# Mutating a nanobody against a Brucella phage tail assembly protein

The target is a phage tail assembly protein from Brucella, possibly a single domain of it.

Target sequence: MENELTIPHKLLVPINDENGGKITELAFTEPDVGQMIDVEETSHREVERTMRMLAMMCGLPFQVFRKIKGRDIAQIVAKTESILGNVK

Starting nanobody, numbered sequentially along the chain: QVQLVESGGGLVQPGGSLRLSCAASGFTGGILVMAWFRQAPGKEREGVSWLKTNDGSTTYVDSVKDRFTISRHNANNTVYLQMNMLKPEDTAIYYCAASPYVSDGYGSNAMTYWGQGTQVTVSS

Modelled complex:
């Protein structure tokens, strides 16, 4: 897909992927309706749903995404707010 | 699903050139790295070249530097590897690979999607 909105983010604290490499940079793409529906069914907790959406938007398994540190998440949320919409 | 399909392999004489193509389909964004790997007979698969899709920057393993060029055609999501001054030691199956993130080291373990490979044989 050409011309997709993507929001890059260099991690302040790199995280390990499942294969022992260190992830240093991510890119977040606007979610489609299918992704929004899939996330809605994953958890009753709003925070977890938001984090699962962000993981899906950058192509990471959630278990890897969970390793992202708080200072990175704060920046990611701020950068991606406009493309998350009114996700609760 | 993301699918990567390589083409352009073949038999070539030493000093010759080939251009490999990798047609990417089915991805909906989130691909940050596209790369070429190769596996020679009896050896482990090794990285050859990497391209970051967000800024176009490229990286090469030393053994192919100044001989190989990775590039991308924006209009059709195709990645190329131009291989010049080919040597017998370049003989390998060449794989296209992609990842949604940048990882240090750029090893095969950091790649999420893989093509099936295309054979390149350099023989006199």
């Amino acid at each position: 897909m050409e011309n997709e909105l993507t929001i890059p983010h260099k991690l302040l604290v790199p995280i390990n992927d499942e294969n022992g490499g260190k992830i240093t940079e991510l890119a977040f793409t606007e979610p489609d309706v299918g992704q929004m529906i899939d996330v809605e069914e994953t958890s009753h907790r709003e925070v977890e749903r938001t984090m699962r959406m962000l993981a899906m938007m950058c192509g990471l398994p959630f278990q890897v995404f969970r390793k992202i540190k708080g200072r990175d998440i704060a920046q990611i949320v701020a950068k991606t707010e406009s493309i998350l919409g009114n996700v609760k | 699903q993301v699918q990567l399909v390589e083409s352009g392999g073949g038999l070539v004489q030493p000093g010759g050139s080939l251009r490999l193509s990798c047609a990417a389909s089915g991805f909906t964004g989130g691909i940050l790295v596209m790369a070429w790997f190769r596996q020679a007979p009896g050896k482990e698969r090794e990285g050859v070249s990497w391209l970051k899709t967000n800024d176009g920057s490229t990286t090469y393993v030393d053994s192919v530097k100044d001989r190989f060029t990775i590039s991308r055609h924006n209009a059709n999501n195709t990645v190329y590897l131009q291989m010049n001054m080919l040597k017998p030691e370049d003989t390998a199956i060449y794989y296209c690979a992609a990842s949604p993130y940048v990882s240090d080291g750029y090893g095969s373990n950091a790649m999420t999607y893989w093509g099936q490979g295309t054979q390149v044989t350099v023989s006199s």

All structures and binding outcomes here are computational estimates, and none has been measured.

## 1. Serine in place of Asn109

The first variant puts serine in place of Asn109 in the binder's CDR3, and the predicted effect on binding is neutral. The backbone of Asn109 hydrogen-bonds to target Asn19, whereas serine only grazes target Asp17. That bond appears to contribute little here. The starting design remains the incumbent, the best so far.

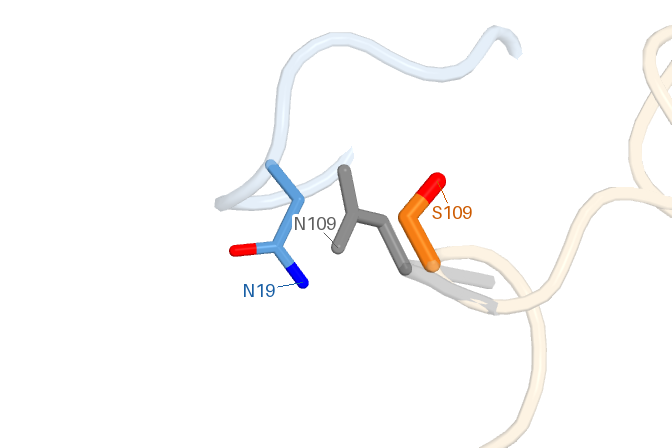
Serine in place of Asn109 near target Asn19, with the old side chain gray, the new one orange and target residues blue. In every panel, a dashed line is a polar contact in that particular model; the text counts only contacts that most of the models share.

## 2. Valine in place of Gly29, threonine in place of Asp104

This variant carries valine in place of Gly29 in CDR1 and threonine in place of Asp104 in CDR3. Predicted affinity improves. Glycine hardly reaches target Thr29, while valine supplies a nonpolar side chain that rests against target Gly59. Threonine gives up aspartate's packing against target Lys22 but preserves the hydrogen bonding to its backbone. Neither mutation can be credited alone, and both pass into the new incumbent.

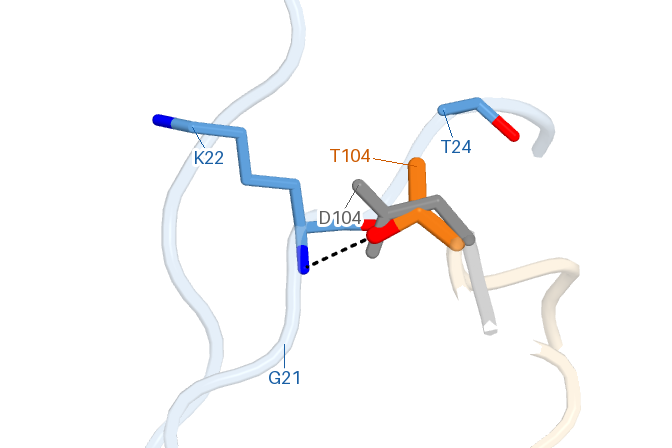
Threonine in place of Asp104, beside target Gly21, Lys22 and Thr24.

## 3. Serine in place of Asn109, revisited

Should the new incumbent carry serine in place of Asn109, its affinity is expected to hold steady. Serine retains the main-chain hydrogen bond and packing with target Asn19, losing only asparagine's bond to that residue's backbone. The amide side chain seems dispensable, but with no gain, Asn109 stays.

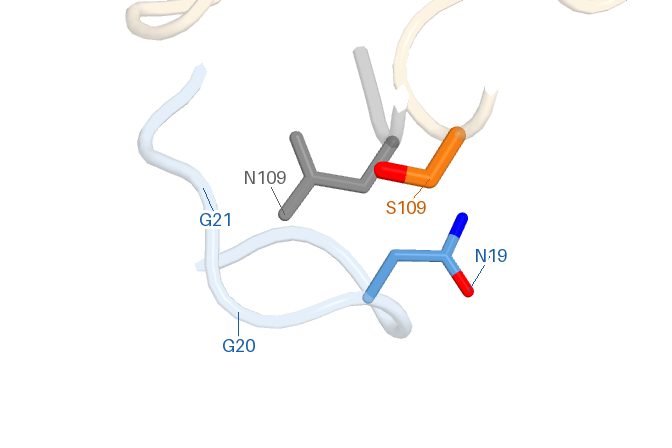
Serine in place of Asn109, near target Asn19, Gly20 and Gly21.

## 4. Tyrosine in place of Leu32

With tyrosine in place of Leu32 in CDR1, the binder is predicted to bind more loosely. Leucine lies against Glu25, Leu26 and Ala27 on a target strand. The variant cannot be placed on the target reliably, so its contacts are unknown, though a rigid aromatic ring may fit poorly here. Leu32 is kept.

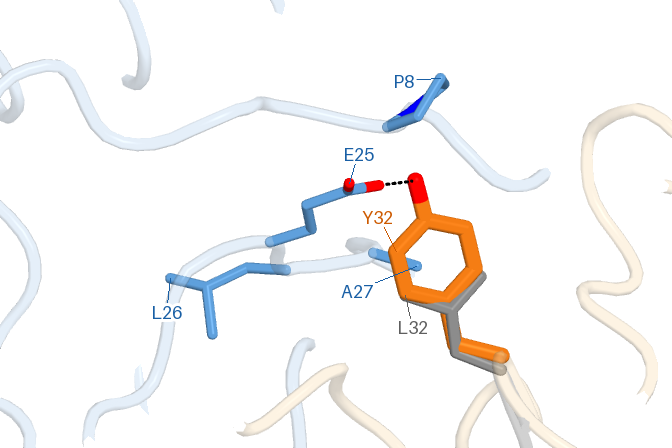
Tyrosine in place of Leu32, with target Pro8, Glu25, Leu26 and Ala27.

## 5. Methionine in place of Leu32, asparagine in place of Ser103

Methionine in place of Leu32, together with asparagine in place of Ser103 in CDR3, has a strongly unfavorable predicted effect. In the incumbent, leucine covers the target strand, and serine hydrogen-bonds to target Asp17 and the backbone of Lys22. No dependable binding arrangement emerges for the variant, and either mutation could be responsible. Both are dropped.

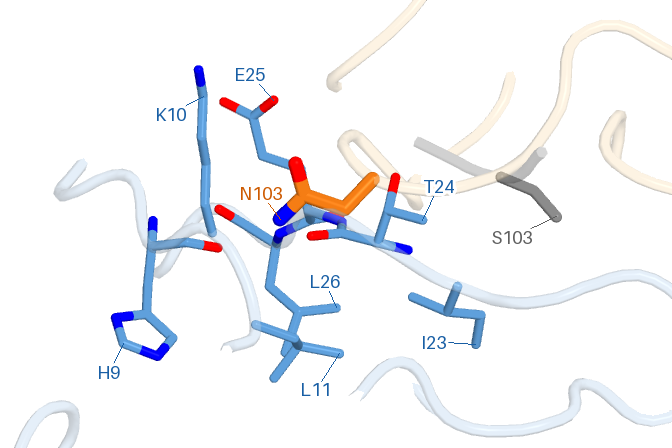
Asparagine in place of Ser103, with the variant overlaid on the earlier design's pose and target His9 to Leu11 and Ile23 to Leu26 drawn.

## 6. Methionine in place of Gly30

Next comes methionine in place of Gly30 in CDR1. Predicted affinity improves greatly. Glycine only brushes target Thr29. Methionine settles against target Thr6 and Ala27, and its backbone hydrogen-bonds to Thr29. In CDR2, Asn54 also gains a hydrogen bond to target Glu25. The long, flexible, nonpolar side chain probably covers surface that glycine leaves bare. This variant becomes the incumbent.

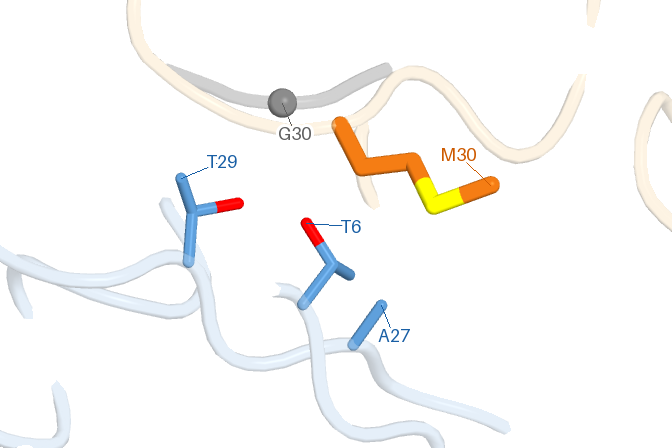
Methionine in place of Gly30, beside target Thr6, Ala27 and Thr29.

## 7. Aspartate in place of Asn109

If the binder takes aspartate in place of Asn109, its computed affinity falls. Local contacts with target Asn19 persist, but binder Ser103 loses its hydrogen bond to target Asp17, and Thr104 loses its side-chain bond to the backbone of target Lys22. A negative charge near the acidic Asp17 may unsettle CDR3, which neutral serine would avoid. The incumbent stands.

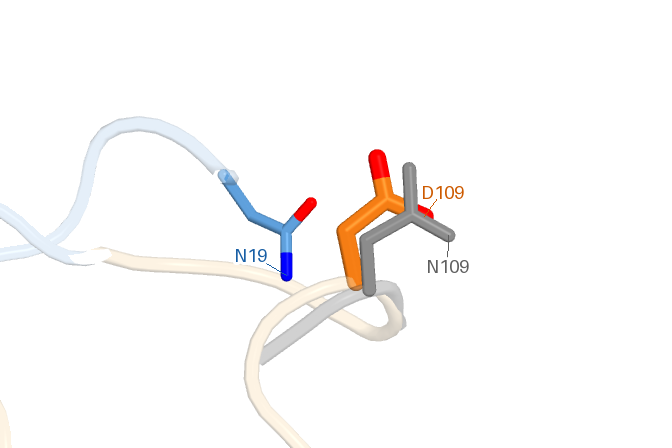
Aspartate in place of Asn109, next to target Asn19.

## 8. Tryptophan in place of Val29

After tryptophan goes in place of Val29, the modelled binding is looser. Both residues rest on target Gly59. The variant even adds hydrogen bonds, from binder Thr28 to target Gln35, Tyr101 to target Asp17, and Asn109 to the backbone of target Asn19. The contacts therefore do not explain the decline. Valine stays.

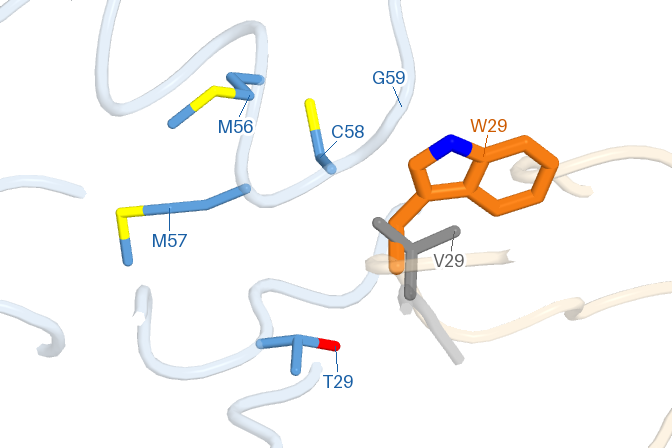
Tryptophan in place of Val29, near target Thr29 and Met56 to Gly59.

## 9. Valine in place of Ser103

Valine in place of Ser103 is predicted to be unfavorable for binding. Serine's hydrogen bonds to target Asp17 and the Lys22 backbone give way to packing against Gly21 and Lys22, and neighboring Thr104 loses its side-chain bond to that backbone. Valine has no hydroxyl, and nonpolar contact seems a poor substitute among these polar partners. Ser103 is retained.

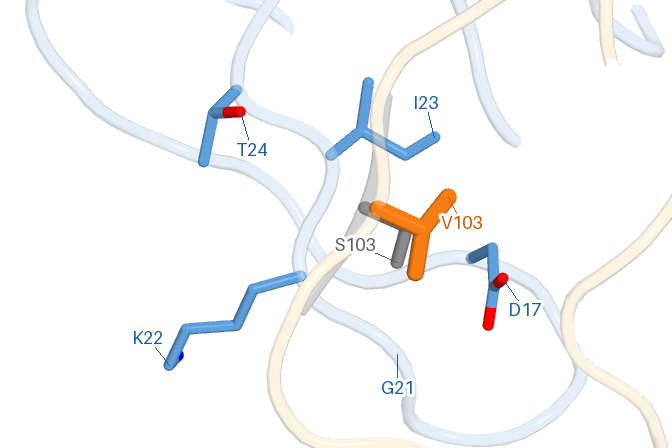
Valine in place of Ser103, with target Asp17 and Gly21 to Thr24.

## 10. Proline in place of Val29

Here the mutation is proline in place of Val29. Predicted affinity worsens sharply. Valine's packing on target Gly59 disappears, and proline finds no lasting contact. Binder Met30 also loses its packing on target Ala27 and its backbone bond to target Thr29. Proline restricts the backbone and may pull this part of CDR1 out of position. The incumbent is unchanged.

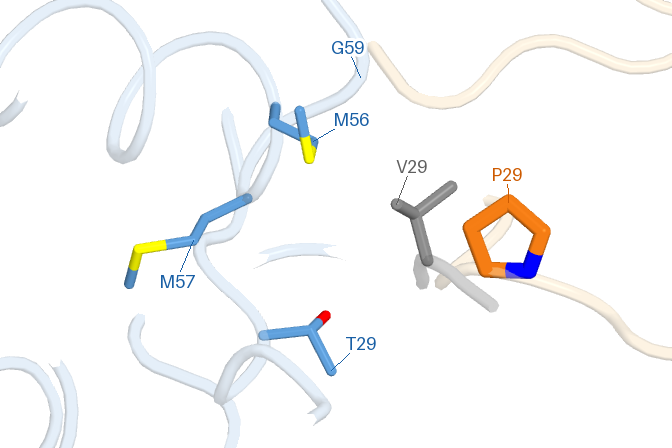
Proline in place of Val29, near target Thr29, Met56, Met57 and Gly59.

## 11. Serine in place of Val29

Should the binder carry serine in place of Val29, its affinity is expected to fall steeply. Where valine sits against target Gly59, serine merely skims Thr29 and the stretch from Met56 to Gly59. Binder Ser103 also loses its bond to target Asp17. Taken with tryptophan and proline, this suggests a site suited to a compact nonpolar side chain on an unstrained backbone. Val29 remains.

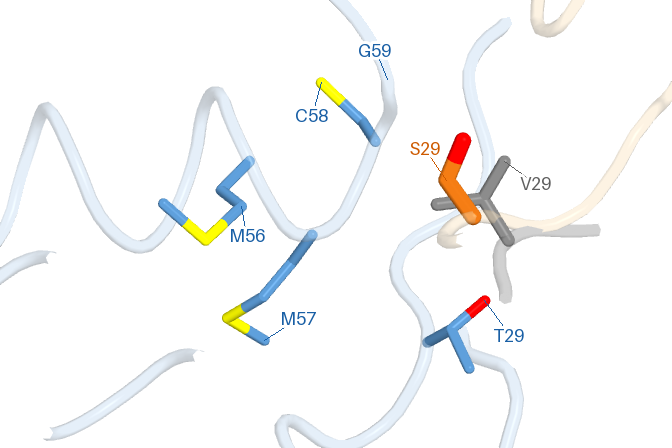
Serine in place of Val29, facing target Thr29 and Met56 to Gly59.

## 12. Glycine in place of Leu32

With glycine in place of Leu32, the binder is predicted to bind far more loosely. The side chain that covers target Glu25, Leu26 and Ala27 is gone, and the variant's position on the target is uncertain. Since the larger tyrosine also fares poorly, leucine's particular size and shape probably matter. It stays.

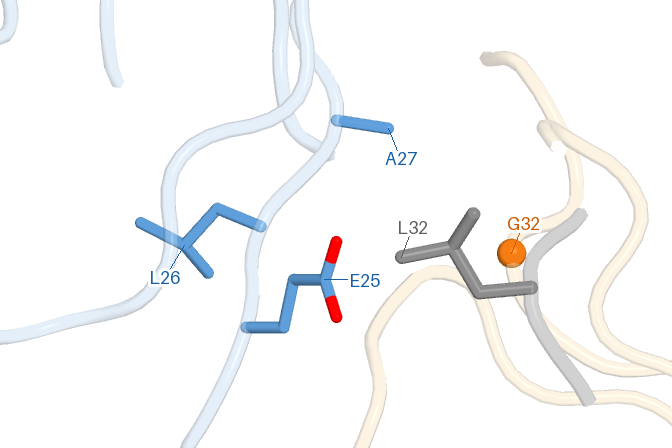
Glycine in place of Leu32, opposite target Glu25, Leu26 and Ala27.

## 13. Leucine in place of Met30

Leucine in place of Met30 has an unfavorable computed effect on binding. It reproduces methionine's packing on target Thr6 and Ala27 and the backbone bond to Thr29, although Ser103, over in CDR3, loses its bond to target Asp17. The local contacts offer no explanation, but the unbranched methionine may mold itself better to this surface. Met30 is kept.

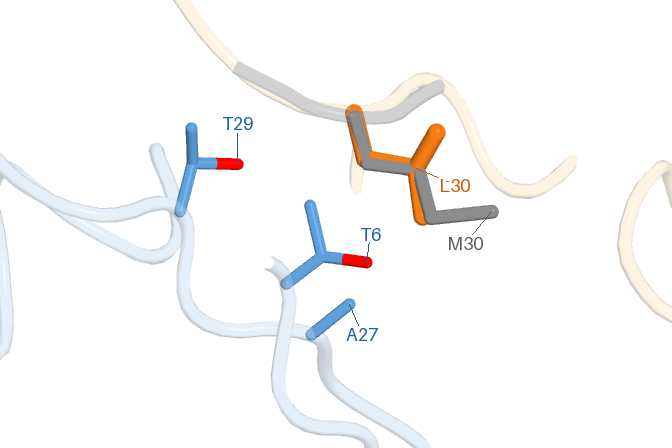
Leucine in place of Met30, beside target Thr6, Ala27 and Thr29.

## 14. Asparagine in place of Gly105

This variant has asparagine in place of Gly105 in CDR3. Predicted affinity improves. Glycine scarcely meets target Gly21, whereas asparagine hydrogen-bonds to the backbone of target Asn19. Its neutral amide plausibly suits the loop's exposed polar groups without adding charge near target Asp17. The variant takes over as incumbent.

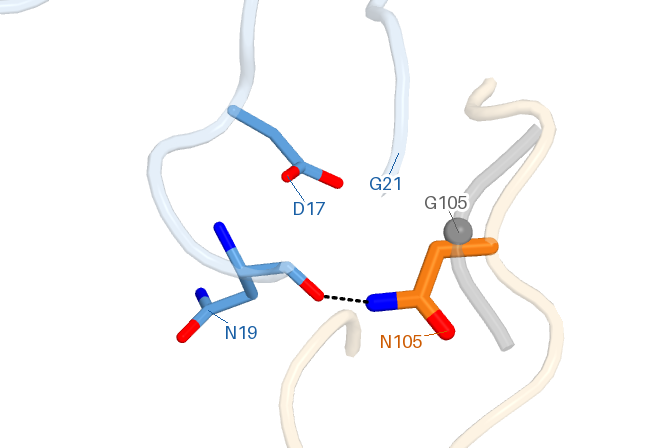
Asparagine in place of Gly105, near target Asp17, Asn19 and Gly21.

## 15. Asparagine in place of Leu32, arginine in place of Ser103

If the binder takes asparagine in place of Leu32 and arginine in place of Ser103, its predicted affinity falls a long way. A polar amide replaces the leucine lying on the target strand, and a long, charged side chain replaces the hydroxyl that bonds to target Asp17 and the Lys22 backbone. The model finds no convincing placement, and the mutations' effects cannot be separated. Neither is carried forward.

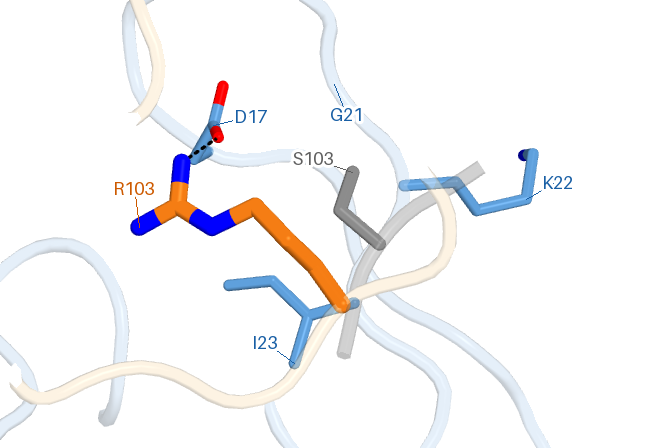
Arginine in place of Ser103, with target Asp17, Gly21, Lys22 and Ile23.

## 16. Proline in place of Asn109

After proline goes in place of Asn109, the binder is expected to bind more loosely. The backbone bond and packing with target Asn19 survive, and binder Tyr101 gains packing against target Asp17. No lost contact accounts for the result, though proline's rigidity could strain CDR3. Asn109 remains.

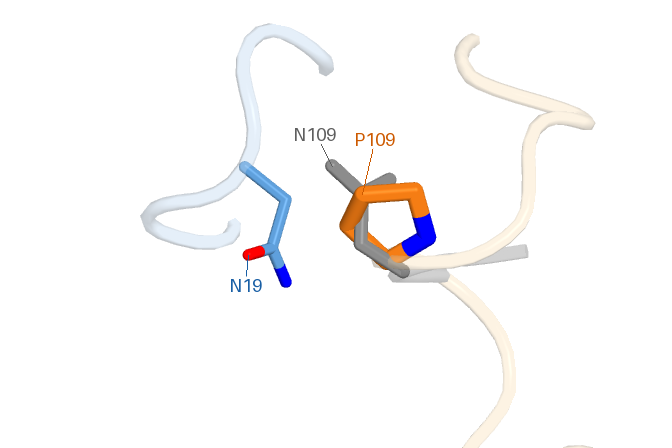
Proline in place of Asn109, next to target Asn19.

## 17. Proline in place of Tyr101

Proline in place of Tyr101 in CDR3 is predicted to be highly unfavorable. Tyrosine's ring lies against the hydrophobic target residues Ile23 and Leu60, and the variant yields no trustworthy pose. Proline removes that ring and may also distort adjacent Val102, whose backbone pairs with target Thr24 and Glu25. The incumbent holds.

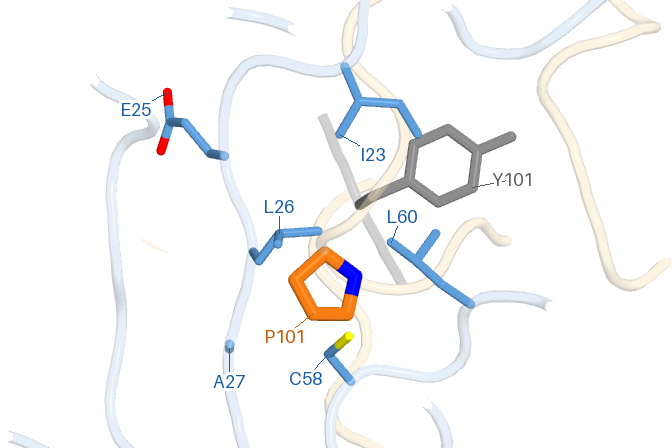
Proline in place of Tyr101, with the variant overlaid on the earlier design's pose and target Ile23, Glu25 to Ala27, Cys58 and Leu60 drawn.

## 18. Isoleucine in place of Thr104

The mutation here is isoleucine in place of Thr104. Predicted affinity worsens greatly. Isoleucine keeps the main-chain pairing with target Lys22 and packs against Lys22 and Thr24, but cannot make threonine's side-chain hydrogen bond. Binder Ser103 loses its bond to target Asp17, and Asn105 its bond to the Asn19 backbone, while Tyr101 and Asn109 gain bonds to those respective partners. Because aspartate and threonine both bond to the Lys22 backbone, a polar side chain here probably helps anchor the loop. Thr104 stays.

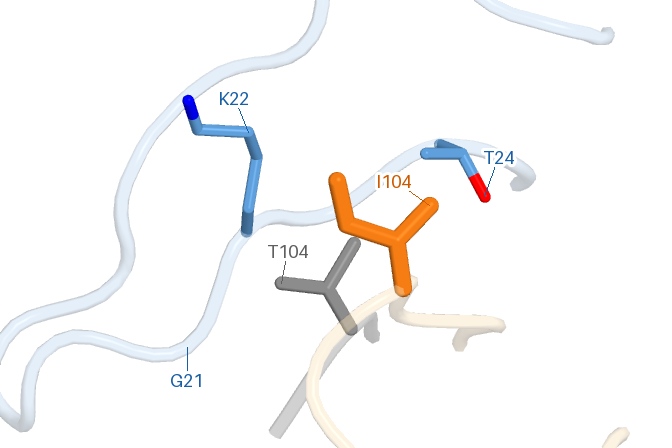
Isoleucine in place of Thr104, beside target Gly21, Lys22 and Thr24.

## The resulting design

The best design overall is variant 14, which carries Val29, Met30, Thr104 and Asn105. It is predicted to bind far better than the starting nanobody, with moderate confidence in the modelled interface.

Final sequence: QVQLVESGGGLVQPGGSLRLSCAASGFTVMILVMAWFRQAPGKEREGVSWLKTNDGSTTYVDSVKDRFTISRHNANNTVYLQMNMLKPEDTAIYYCAASPYVSTNYGSNAMTYWGQGTQVTVSS

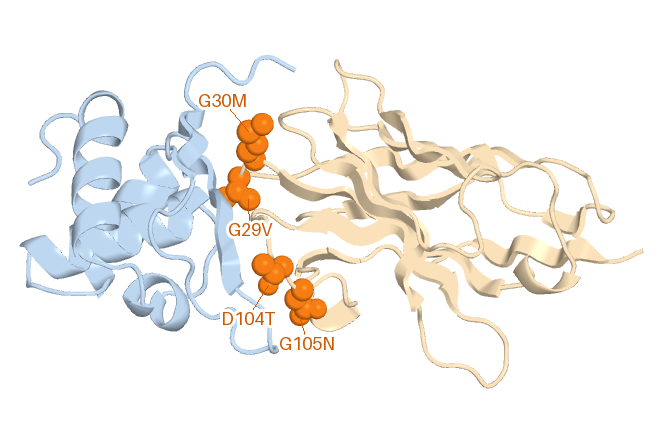
The final complex, with the target pale blue, the binder pale orange and side chains that differ from the start shown as orange spheres.

## What the predictions favor

In CDR1, the predictions favor nonpolar side chains of the right shape: methionine at 30 against target Thr6 and Ala27, and leucine at 32 over target Glu25 to Ala27. Valine is preferred at 29, although its contact with target Gly59 is not prominent in the final model.

In CDR3, they favor Tyr101 against target Ile23 and Leu60, followed by small, neutral hydrogen-bonding residues. Ser103 reaches target Asp17, Ser103 and Thr104 bond to the Lys22 backbone, and Asn105 bonds to the Asn19 backbone. Position 109 accepts asparagine or serine.

The modelled interface also includes residues that are never mutated here. Val102 pairs with the target strand, Pro100 rests on target Gly59, and CDR2 holds target Glu25 through a salt bridge from Lys52 and a hydrogen bond from Asn54.

The predictions argue against proline at 29, 101 or 109, tryptophan or serine at 29, leucine at 30, tyrosine or glycine at 32, aspartate at 109, and nonpolar replacements for the hydroxyl-bearing residues at 103 and 104.